The target is an Sm domain-containing protein from Candidatus Lokiarchaeota: MPPSHDPIATLGTSLGKQVIIKCKRHKTFTGILKSFNTHLNVLLEDVSYAFFERSTEEENAALIEKSENFDRIVLRGDSIVFIGLK

The starting binder is a 119-residue nanobody: QVKLQESGGGLVQPGESLTLSCAVSVRSLTSFIMGWYRQAPGKQREMVASIFIGGSTNYLDSVKGRFTVSRDNTKNTVKLQMNSLKPEDTAIYYCNADLVRGFRVYDYWGQGTQVTVSS

Predicted structure:
């Protein structure tokens, strides 16, 4: 049972494990948590990045989910909405 | 180009200490997240210690309290102090430098230095 009231300590227990990070503007990152600082800037490895784009340039065009992969990225803490632990 | 050179590996007895050093050929380490990784035979490479921009450190649970990572930005070096070494710490240890440019990271790796803790 991981009953921590300290989010930094809770995040520390996920080092080396896969996490899901939801960022602003409906961006979702899944990757292995390698490092972070006290401002929740996080370093991820083997990253899958999911986002949405409109299928055409028309404002009412349907949204299409797209993805991109990165070997490593840093996410700024001020861009994170929530962090899901696996 | 960023080049990393590890030193300080060797053969030691259980309970002894080693200090690994990593020299980094850059003008400044201030934009880098630095790390030490290890790979034992038949195992995947794992993060042992990291030091973030600004100095925050993270450690693999099995080395907490025994290993300490530090950086010296004036000498462009990163060190790993390894105390109370155990046979399960035997591995090739790699220095890693992650250059942060926006959200993208460009990683650089040293050639590795062998650490052997005899049983």
């Amino acid at each position: 049972m991981p009953p921590s009231h300290d989010p930094i300590a809770t995040l520390g227990t996920s080092l080396g494990k896969q996490v899901i990070i939801k960022c602003k503007r409906h961006k979702t990152f899944t990757g292995i948590l390698k490092s972070f600082n006290t401002h929740l800037n996080v370093l991820l490895e083997d990253v899958s990045y999911a986002f949405f784009e409109r299928s055409t340039e028309e404002e009412n065009a349907a949204l299409i989910e797209k993805s991109e992969n990165f070997d490593r990225i840093v996410l700024r803490g001020d861009s994170i909405v929530f962090i899901g632990l696996k | 180009q960023v080049k990393l050179q590890e030193s300080g590996g060797g053969l030691v007895q259980p309970g002894e200490s080693l200090t690994l050093s990593c020299a980094v050929s850059v003008r400044s380490l201030t934009s880098f997240i630095m790390g030490w990784y290890r790979q034992a035979p038949g195992k995947q490479r794992e993060m042992v210690a990291s030091i973030f921009i600004g100095g925050s450190t993270n450690y693999l649970d099995s080395v907490k309290g025994r290993f300490t990572v530090s950086r010296d930005n004036t000498k462009n070096t990163v060190k790993l102090q390894m105390n109370s070494l155990k046979p399960e710490d035997t591995a090739i240890y790699y220095c890693n430098a992650d250059l942060v440019r926006g959200f993208r990271v460009y990683d650089y790796w040293g050639q590795g230095t062998q650490v052997t803790v005899s049983s």

The site lies mostly on the target's strands. The binder's CDR2 loop meets the stretch around target S35, F36 and N37, while CDR3 covers target F70, R72, I73 and V74. Numbering is sequential along each chain, with no antibody scheme. All structures and outcomes here are computed predictions, untested by experiment.

Each round starts from the parent sequence, the best design so far.

## Round 1: Position 52

Binder F52, in CDR2, rests against target S35, F36, N37 and N41. Is there any binding penalty for swapping F to W at position 52?

Prediction: None; it is a bonus, and the swap is kept. W52 retains those contacts, reaches target V42 and V74, and hydrogen-bonds to S35 and the F36 backbone. Tryptophan probably suits this partly polar patch because it offers both a broader ring and an NH donor.

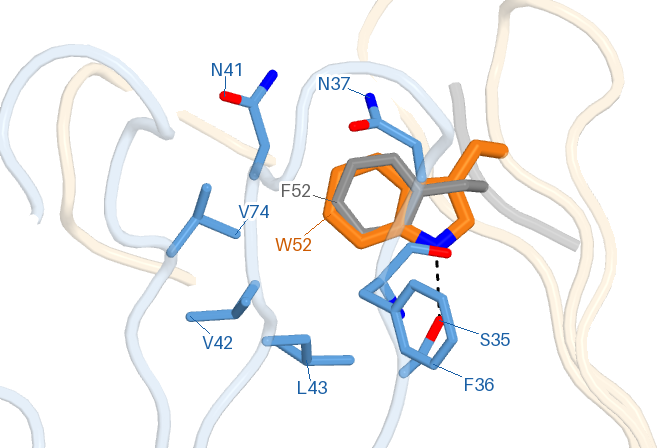
F to W at position 52, with the old side chain gray, the new one orange, and target residues including S35, F36 and V42 blue. In every panel, a dashed line is a polar contact in that particular model; only those that persist from model to model count as bonds in the text.

## Round 2: Position 105

Binder V105, in CDR3, touches target L43, R72, I73 and V74. Should V to D at position 105 enhance or reduce affinity?

Prediction: It is expected to reduce it sharply. No reliable binding pose emerges. Burying a charge among mostly nonpolar groups likely costs more than nearby target R72 can repay.

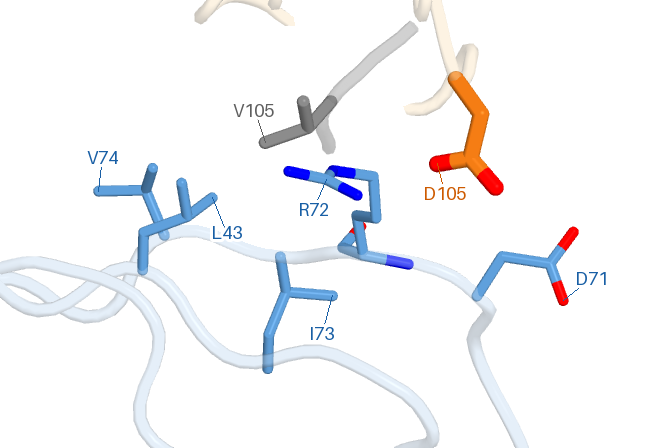
V to D at position 105, overlaid on the parent's pose beside target L43, R72, I73 and V74.

## Round 3: Positions 98 and 107

In CDR3, binder D98 forms a salt bridge with target R72, and binder D107 lies against the same arginine. With D to E at both positions, would you call the binder stronger or weaker?

Prediction: Weaker in the model, with its placement uncertain. Both charges are preserved, so extra length may be the problem, though neither swap can be singled out.

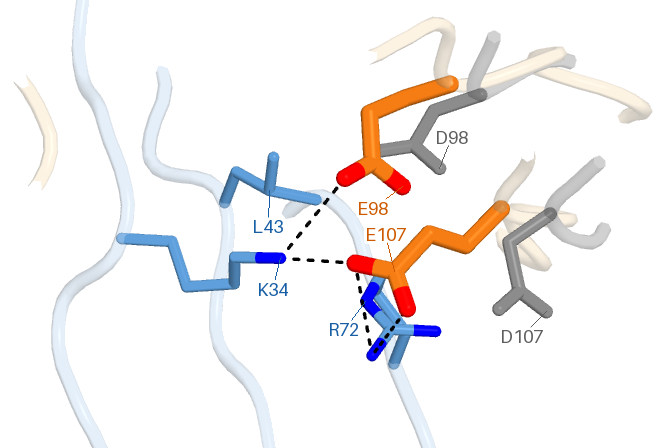
D to E at positions 98 and 107, near target K34, L43 and R72.

## Round 4: Position 52

Binder W52 spans the target surface from S35 and F36 to V42 and V74. What does W to H at position 52 do to binding?

Prediction: It severely impairs modelled binding, leaving no dependable pose. Histidine can hydrogen-bond, but its smaller, more polar ring probably covers too little of this patch.

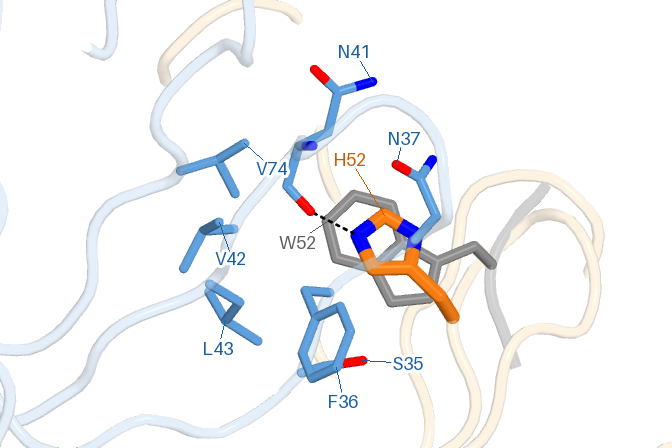
W to H at position 52, near target S35, F36, V42 and V74.

## Round 5: Positions 100 and 103

In CDR3, binder V100 touches target V74. Binder F103 leans on target F70 and I73 and shares a backbone hydrogen bond with V74. Do V to A at position 100 and F to W at position 103 reduce affinity?

Prediction: No, computed affinity increases, and both swaps carry forward. The new residues keep the same partners, and binder M47 gains contact with target K34. The larger ring may cover the nonpolar surface better, but the two contributions cannot be separated.

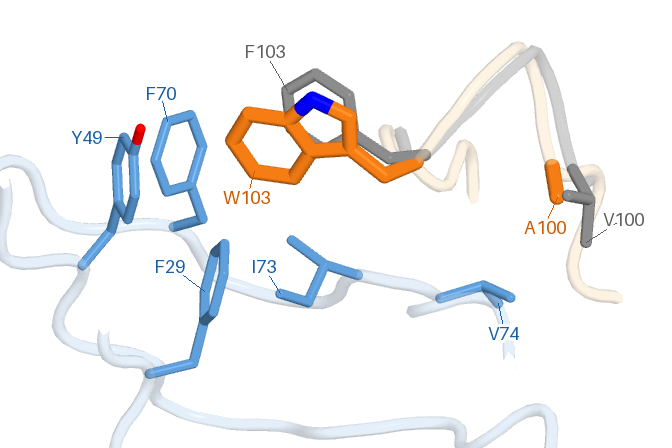
V to A at position 100 and F to W at position 103, near target F70, I73 and V74.

## Round 6: Position 52

Binder W52 hydrogen-bonds to target S35 and the F36 backbone, and its packing now extends to target L43. Is the variant with W to T at position 52 stronger or weaker than the parent sequence?

Prediction: Far weaker, and the model cannot place it with confidence. As with histidine, a small polar side chain seems unable to replace a broad aromatic face.

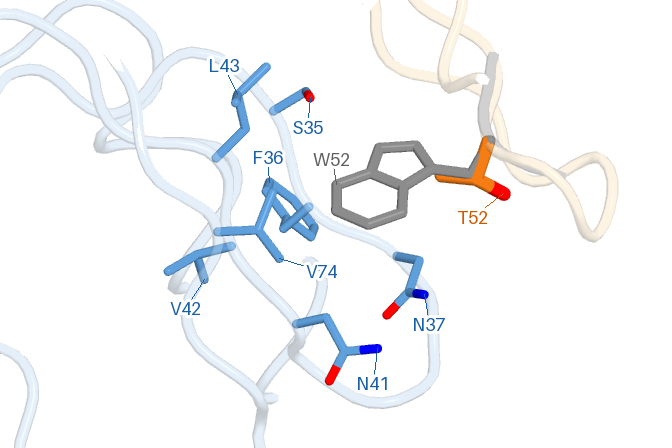
W to T at position 52, overlaid on the parent's pose beside target S35, F36 and L43.

## Round 7: Position 102

Binder G102, in CDR3, only grazes target V74. Is there any binding penalty for G to V at position 102?

Prediction: Yes, a large predicted penalty, with no convincing pose. So slight a contact does not explain this. Glycine may permit a loop shape that branched valine resists.

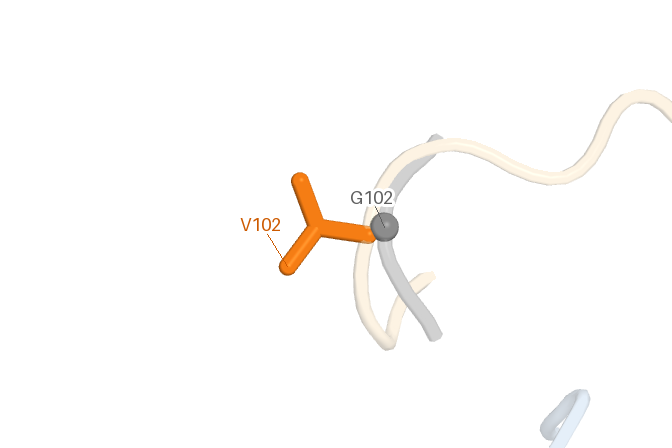
G to V at position 102, with no target residue close enough to draw.

## Round 8: Position 103

Binder W103 sits on target F70 and I73, its backbone bonded to that of target V74. Should W to D at position 103 enhance or reduce affinity?

Prediction: A steep reduction is expected, and the binding arrangement becomes uncertain. A short, charged side chain is presumably a poor cover for these hydrophobic residues.

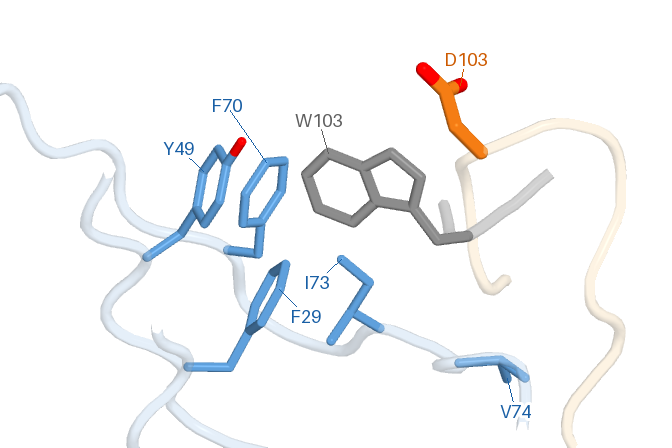
W to D at position 103, near target F70, I73 and V74.

## Round 9: Position 54

Binder G54, in CDR2, makes no consistent contact with the target. With G to D at position 54, would you call the binder stronger or weaker?

Prediction: Stronger in the model, so D54 joins the parent sequence. It touches and hydrogen-bonds to target N37, while binder N58 gains a hydrogen bond to target S35. Aspartate likely helps by giving the target's amide an acceptor.

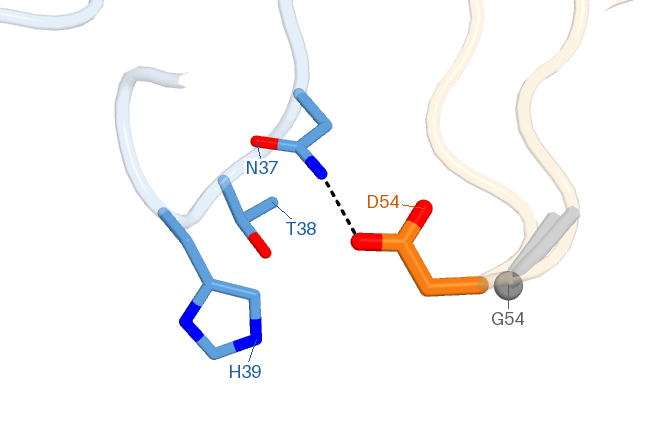
G to D at position 54, near target N37, T38 and H39.

## Round 10: Positions 58 and 59

In CDR2, binder N58 touches target L15, S35 and F36, hydrogen-bonding to S35 and the F36 backbone. Binder Y59 just brushes target L15. What do N to T at position 58 and Y to D at position 59 do to binding?

Prediction: They greatly impair computed binding. T58 loses target S35, and D59 still only brushes target L15. Binder D54 and M47 lose their contacts, although both interface tryptophans gain some. A disturbed CDR2 fit is plausible, from either swap or both.

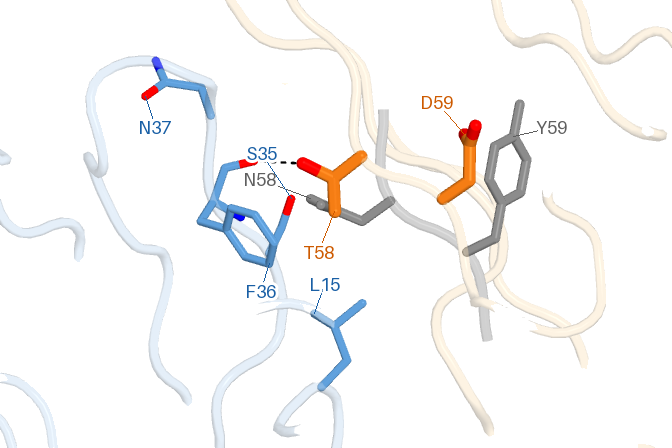
N to T at position 58 and Y to D at position 59, near target L15, S35 and F36.

## Round 11: Positions 98 and 107

Target R72 pairs with binder D98 and touches binder D107. Do D to S at position 98 and D to E at position 107 reduce affinity?

Prediction: Yes, predicted affinity decreases. S98 hardly reaches target R72, while E107 forms a salt bridge with it. A bridge from position 107 apparently cannot replace the original.

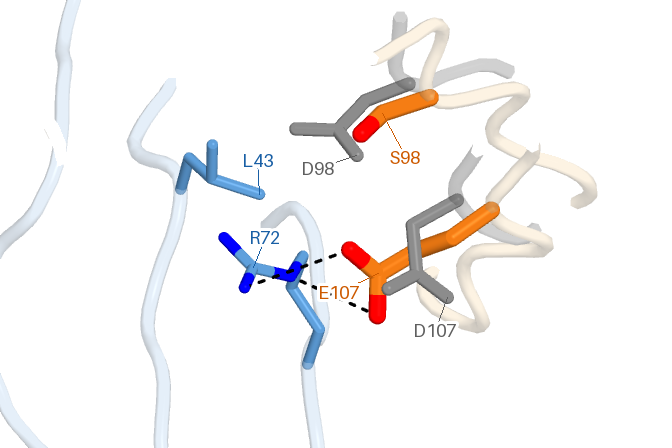
D to S at position 98 and D to E at position 107, near target L43 and R72.

## Round 12: Positions 98 and 104

Binder D98 bridges to target R72, and binder R104, also in CDR3, rests on target F70. Is the variant with D to Q at position 98 and R to K at position 104 stronger or weaker than the parent sequence?

Prediction: Much weaker, as modelled. K104 keeps target F70, but Q98 touches target L43 instead of R72. That arginine gains a bridge to binder D107 and loses its hydrogen bond to binder Y37. Disruption around it is the likely cause, though neither swap is isolated.

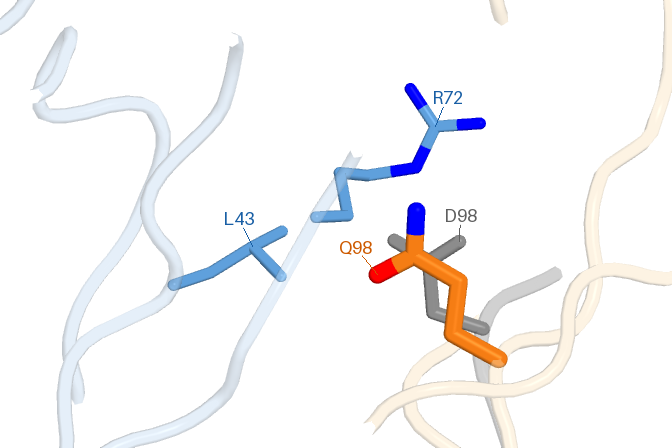
D to Q at position 98, near target L43 and R72.

## Round 13: Position 104

Binder R104 contacts only target F70. Is there any binding penalty for R to T at position 104?

Prediction: Essentially none is expected, and no bonus either, so the parent sequence stays. T104 has no lasting contact and binder N58 loses its bond to target S35, while binder W103 picks up target F29 and Y49. The changes may be minor or may offset each other.

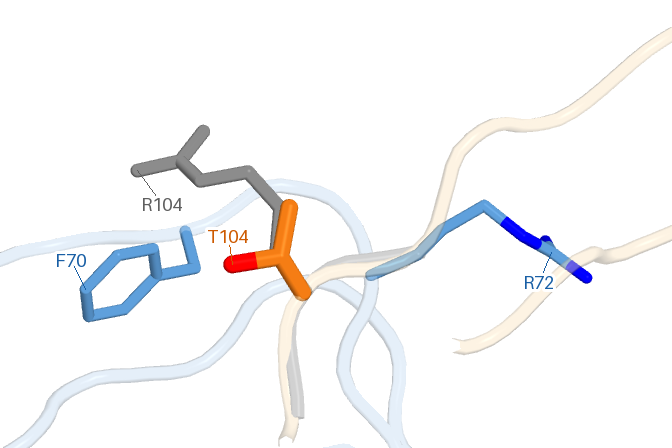
R to T at position 104, near target F70 and R72.

## Round 14: Positions 58 and 104

Binder N58 meets target L15, S35 and F36, and binder R104 meets target F70. Should N to V at position 58 and R to W at position 104 enhance or reduce affinity?

Prediction: They are expected to reduce it greatly. W104 keeps target F70, but V58 touches only target F36, without hydrogen bonds. Binder D54 and S56 also stop packing against target N37. Despite contacts gained elsewhere, a loosened CDR2 seems the likeliest cause, though W104 may contribute.

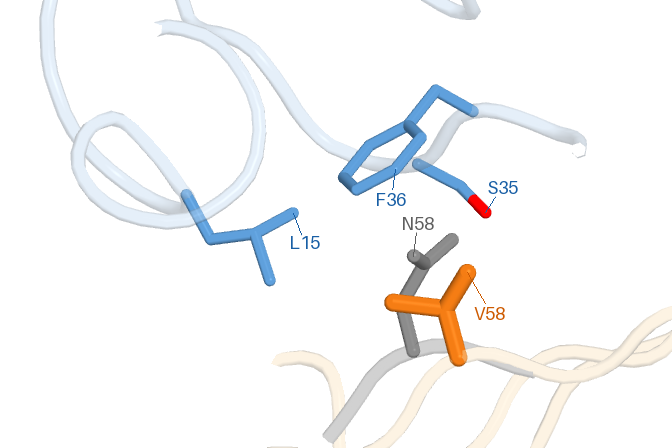
N to V at position 58, near target L15, S35 and F36.

## Round 15: Position 107

Binder D107 lies against target R72. With D to A at position 107, would you call the binder stronger or weaker?

Prediction: Neither; modelled binding is comparable, and D107 stays. A107 scarcely meets target R72, while binder V105 gains contact with target L43 and a backbone hydrogen bond to R72. The charge at position 107 appears dispensable.

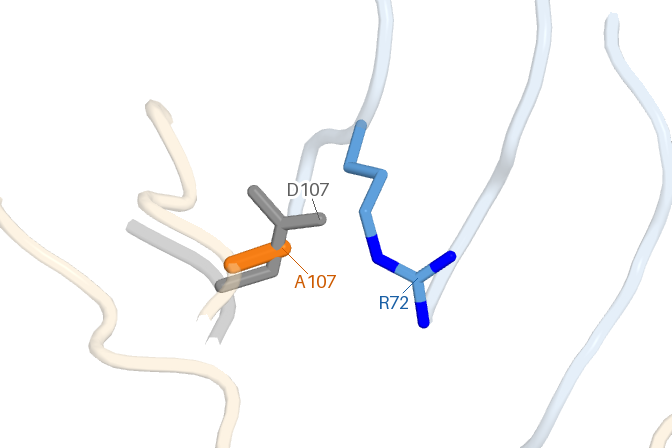
D to A at position 107, near target R72.

## Round 16: Position 98

Binder D98 holds its salt bridge to target R72. What does D to E at position 98 alone do to binding?

Prediction: It strongly impairs predicted binding. E98 keeps the bridge and adds packing against target L43 and R72, and other contacts appear too, so contacts do not explain the loss. Aspartate's shorter reach may simply fit better.

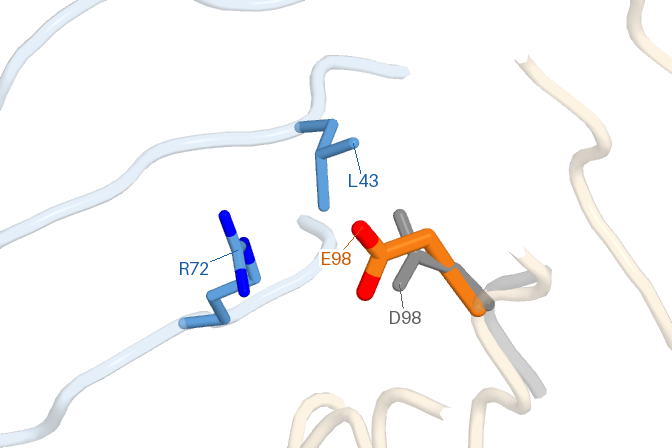
D to E at position 98, near target L43 and R72.

## Round 17: Positions 53 and 106

Neither binder I53, in CDR2, nor binder Y106, in CDR3, touches the target consistently. Do I to P at position 53 and Y to T at position 106 reduce affinity?

Prediction: No, computed affinity increases, and both swaps are kept. Neither new residue makes a stable contact, and binder N58 loses its bond to target S35, so the interface offers no explanation. One or both swaps may favor a suitable loop shape.

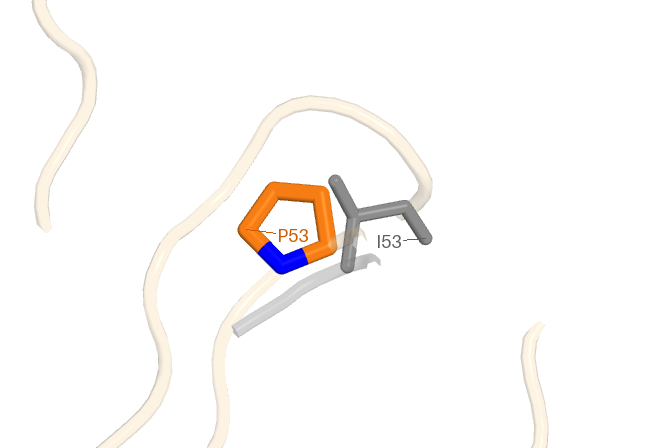
I to P at position 53, with no target residue close enough to draw.

## What this target wants

The best design overall comes from round 17: QVKLQESGGGLVQPGESLTLSCAVSVRSLTSFIMGWYRQAPGKQREMVASIWPDGSTNYLDSVKGRFTVSRDNTKNTVKLQMNSLKPEDTAIYYCNADLARGWRVTDYWGQGTQVTVSS

It carries W52, P53, D54, A100, W103 and T106. It is predicted to bind far better than the start, with a confidently modelled interface.

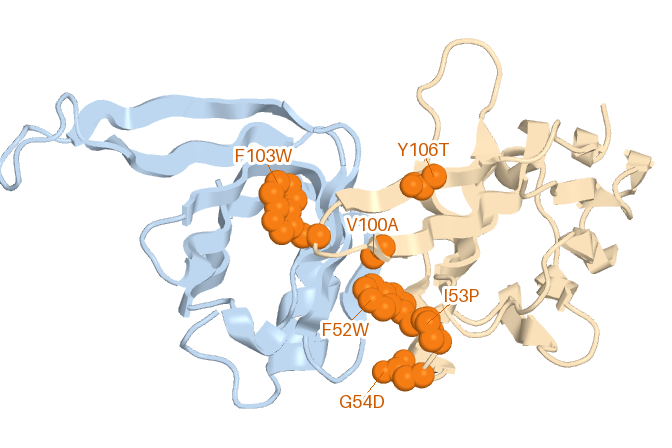
The final complex, with the target pale blue, the binder pale orange, and side chains that differ from the start as orange spheres.

In CDR2, the predictions favor a broad aromatic with a hydrogen-bond donor, W52, over target S35 and F36. Polar residues support it: D54 bonds to target N37 and T38, and N58 to the target F36 backbone.

In CDR3, they favor a short acid, D98, paired with target R72, which also hydrogen-bonds to the binder's framework Y37. A large aromatic at position 103 and a nonpolar V105 together cover target F70, I73 and V74. Binder positions 104 and 107 look more forgiving.

The predictions argue against shrinking binder W52, putting aspartate at 103 or 105, and replacing G102 with valine. They also disfavor replacing D98, even with glutamate. N58 seems worth keeping, though that evidence comes only from paired swaps.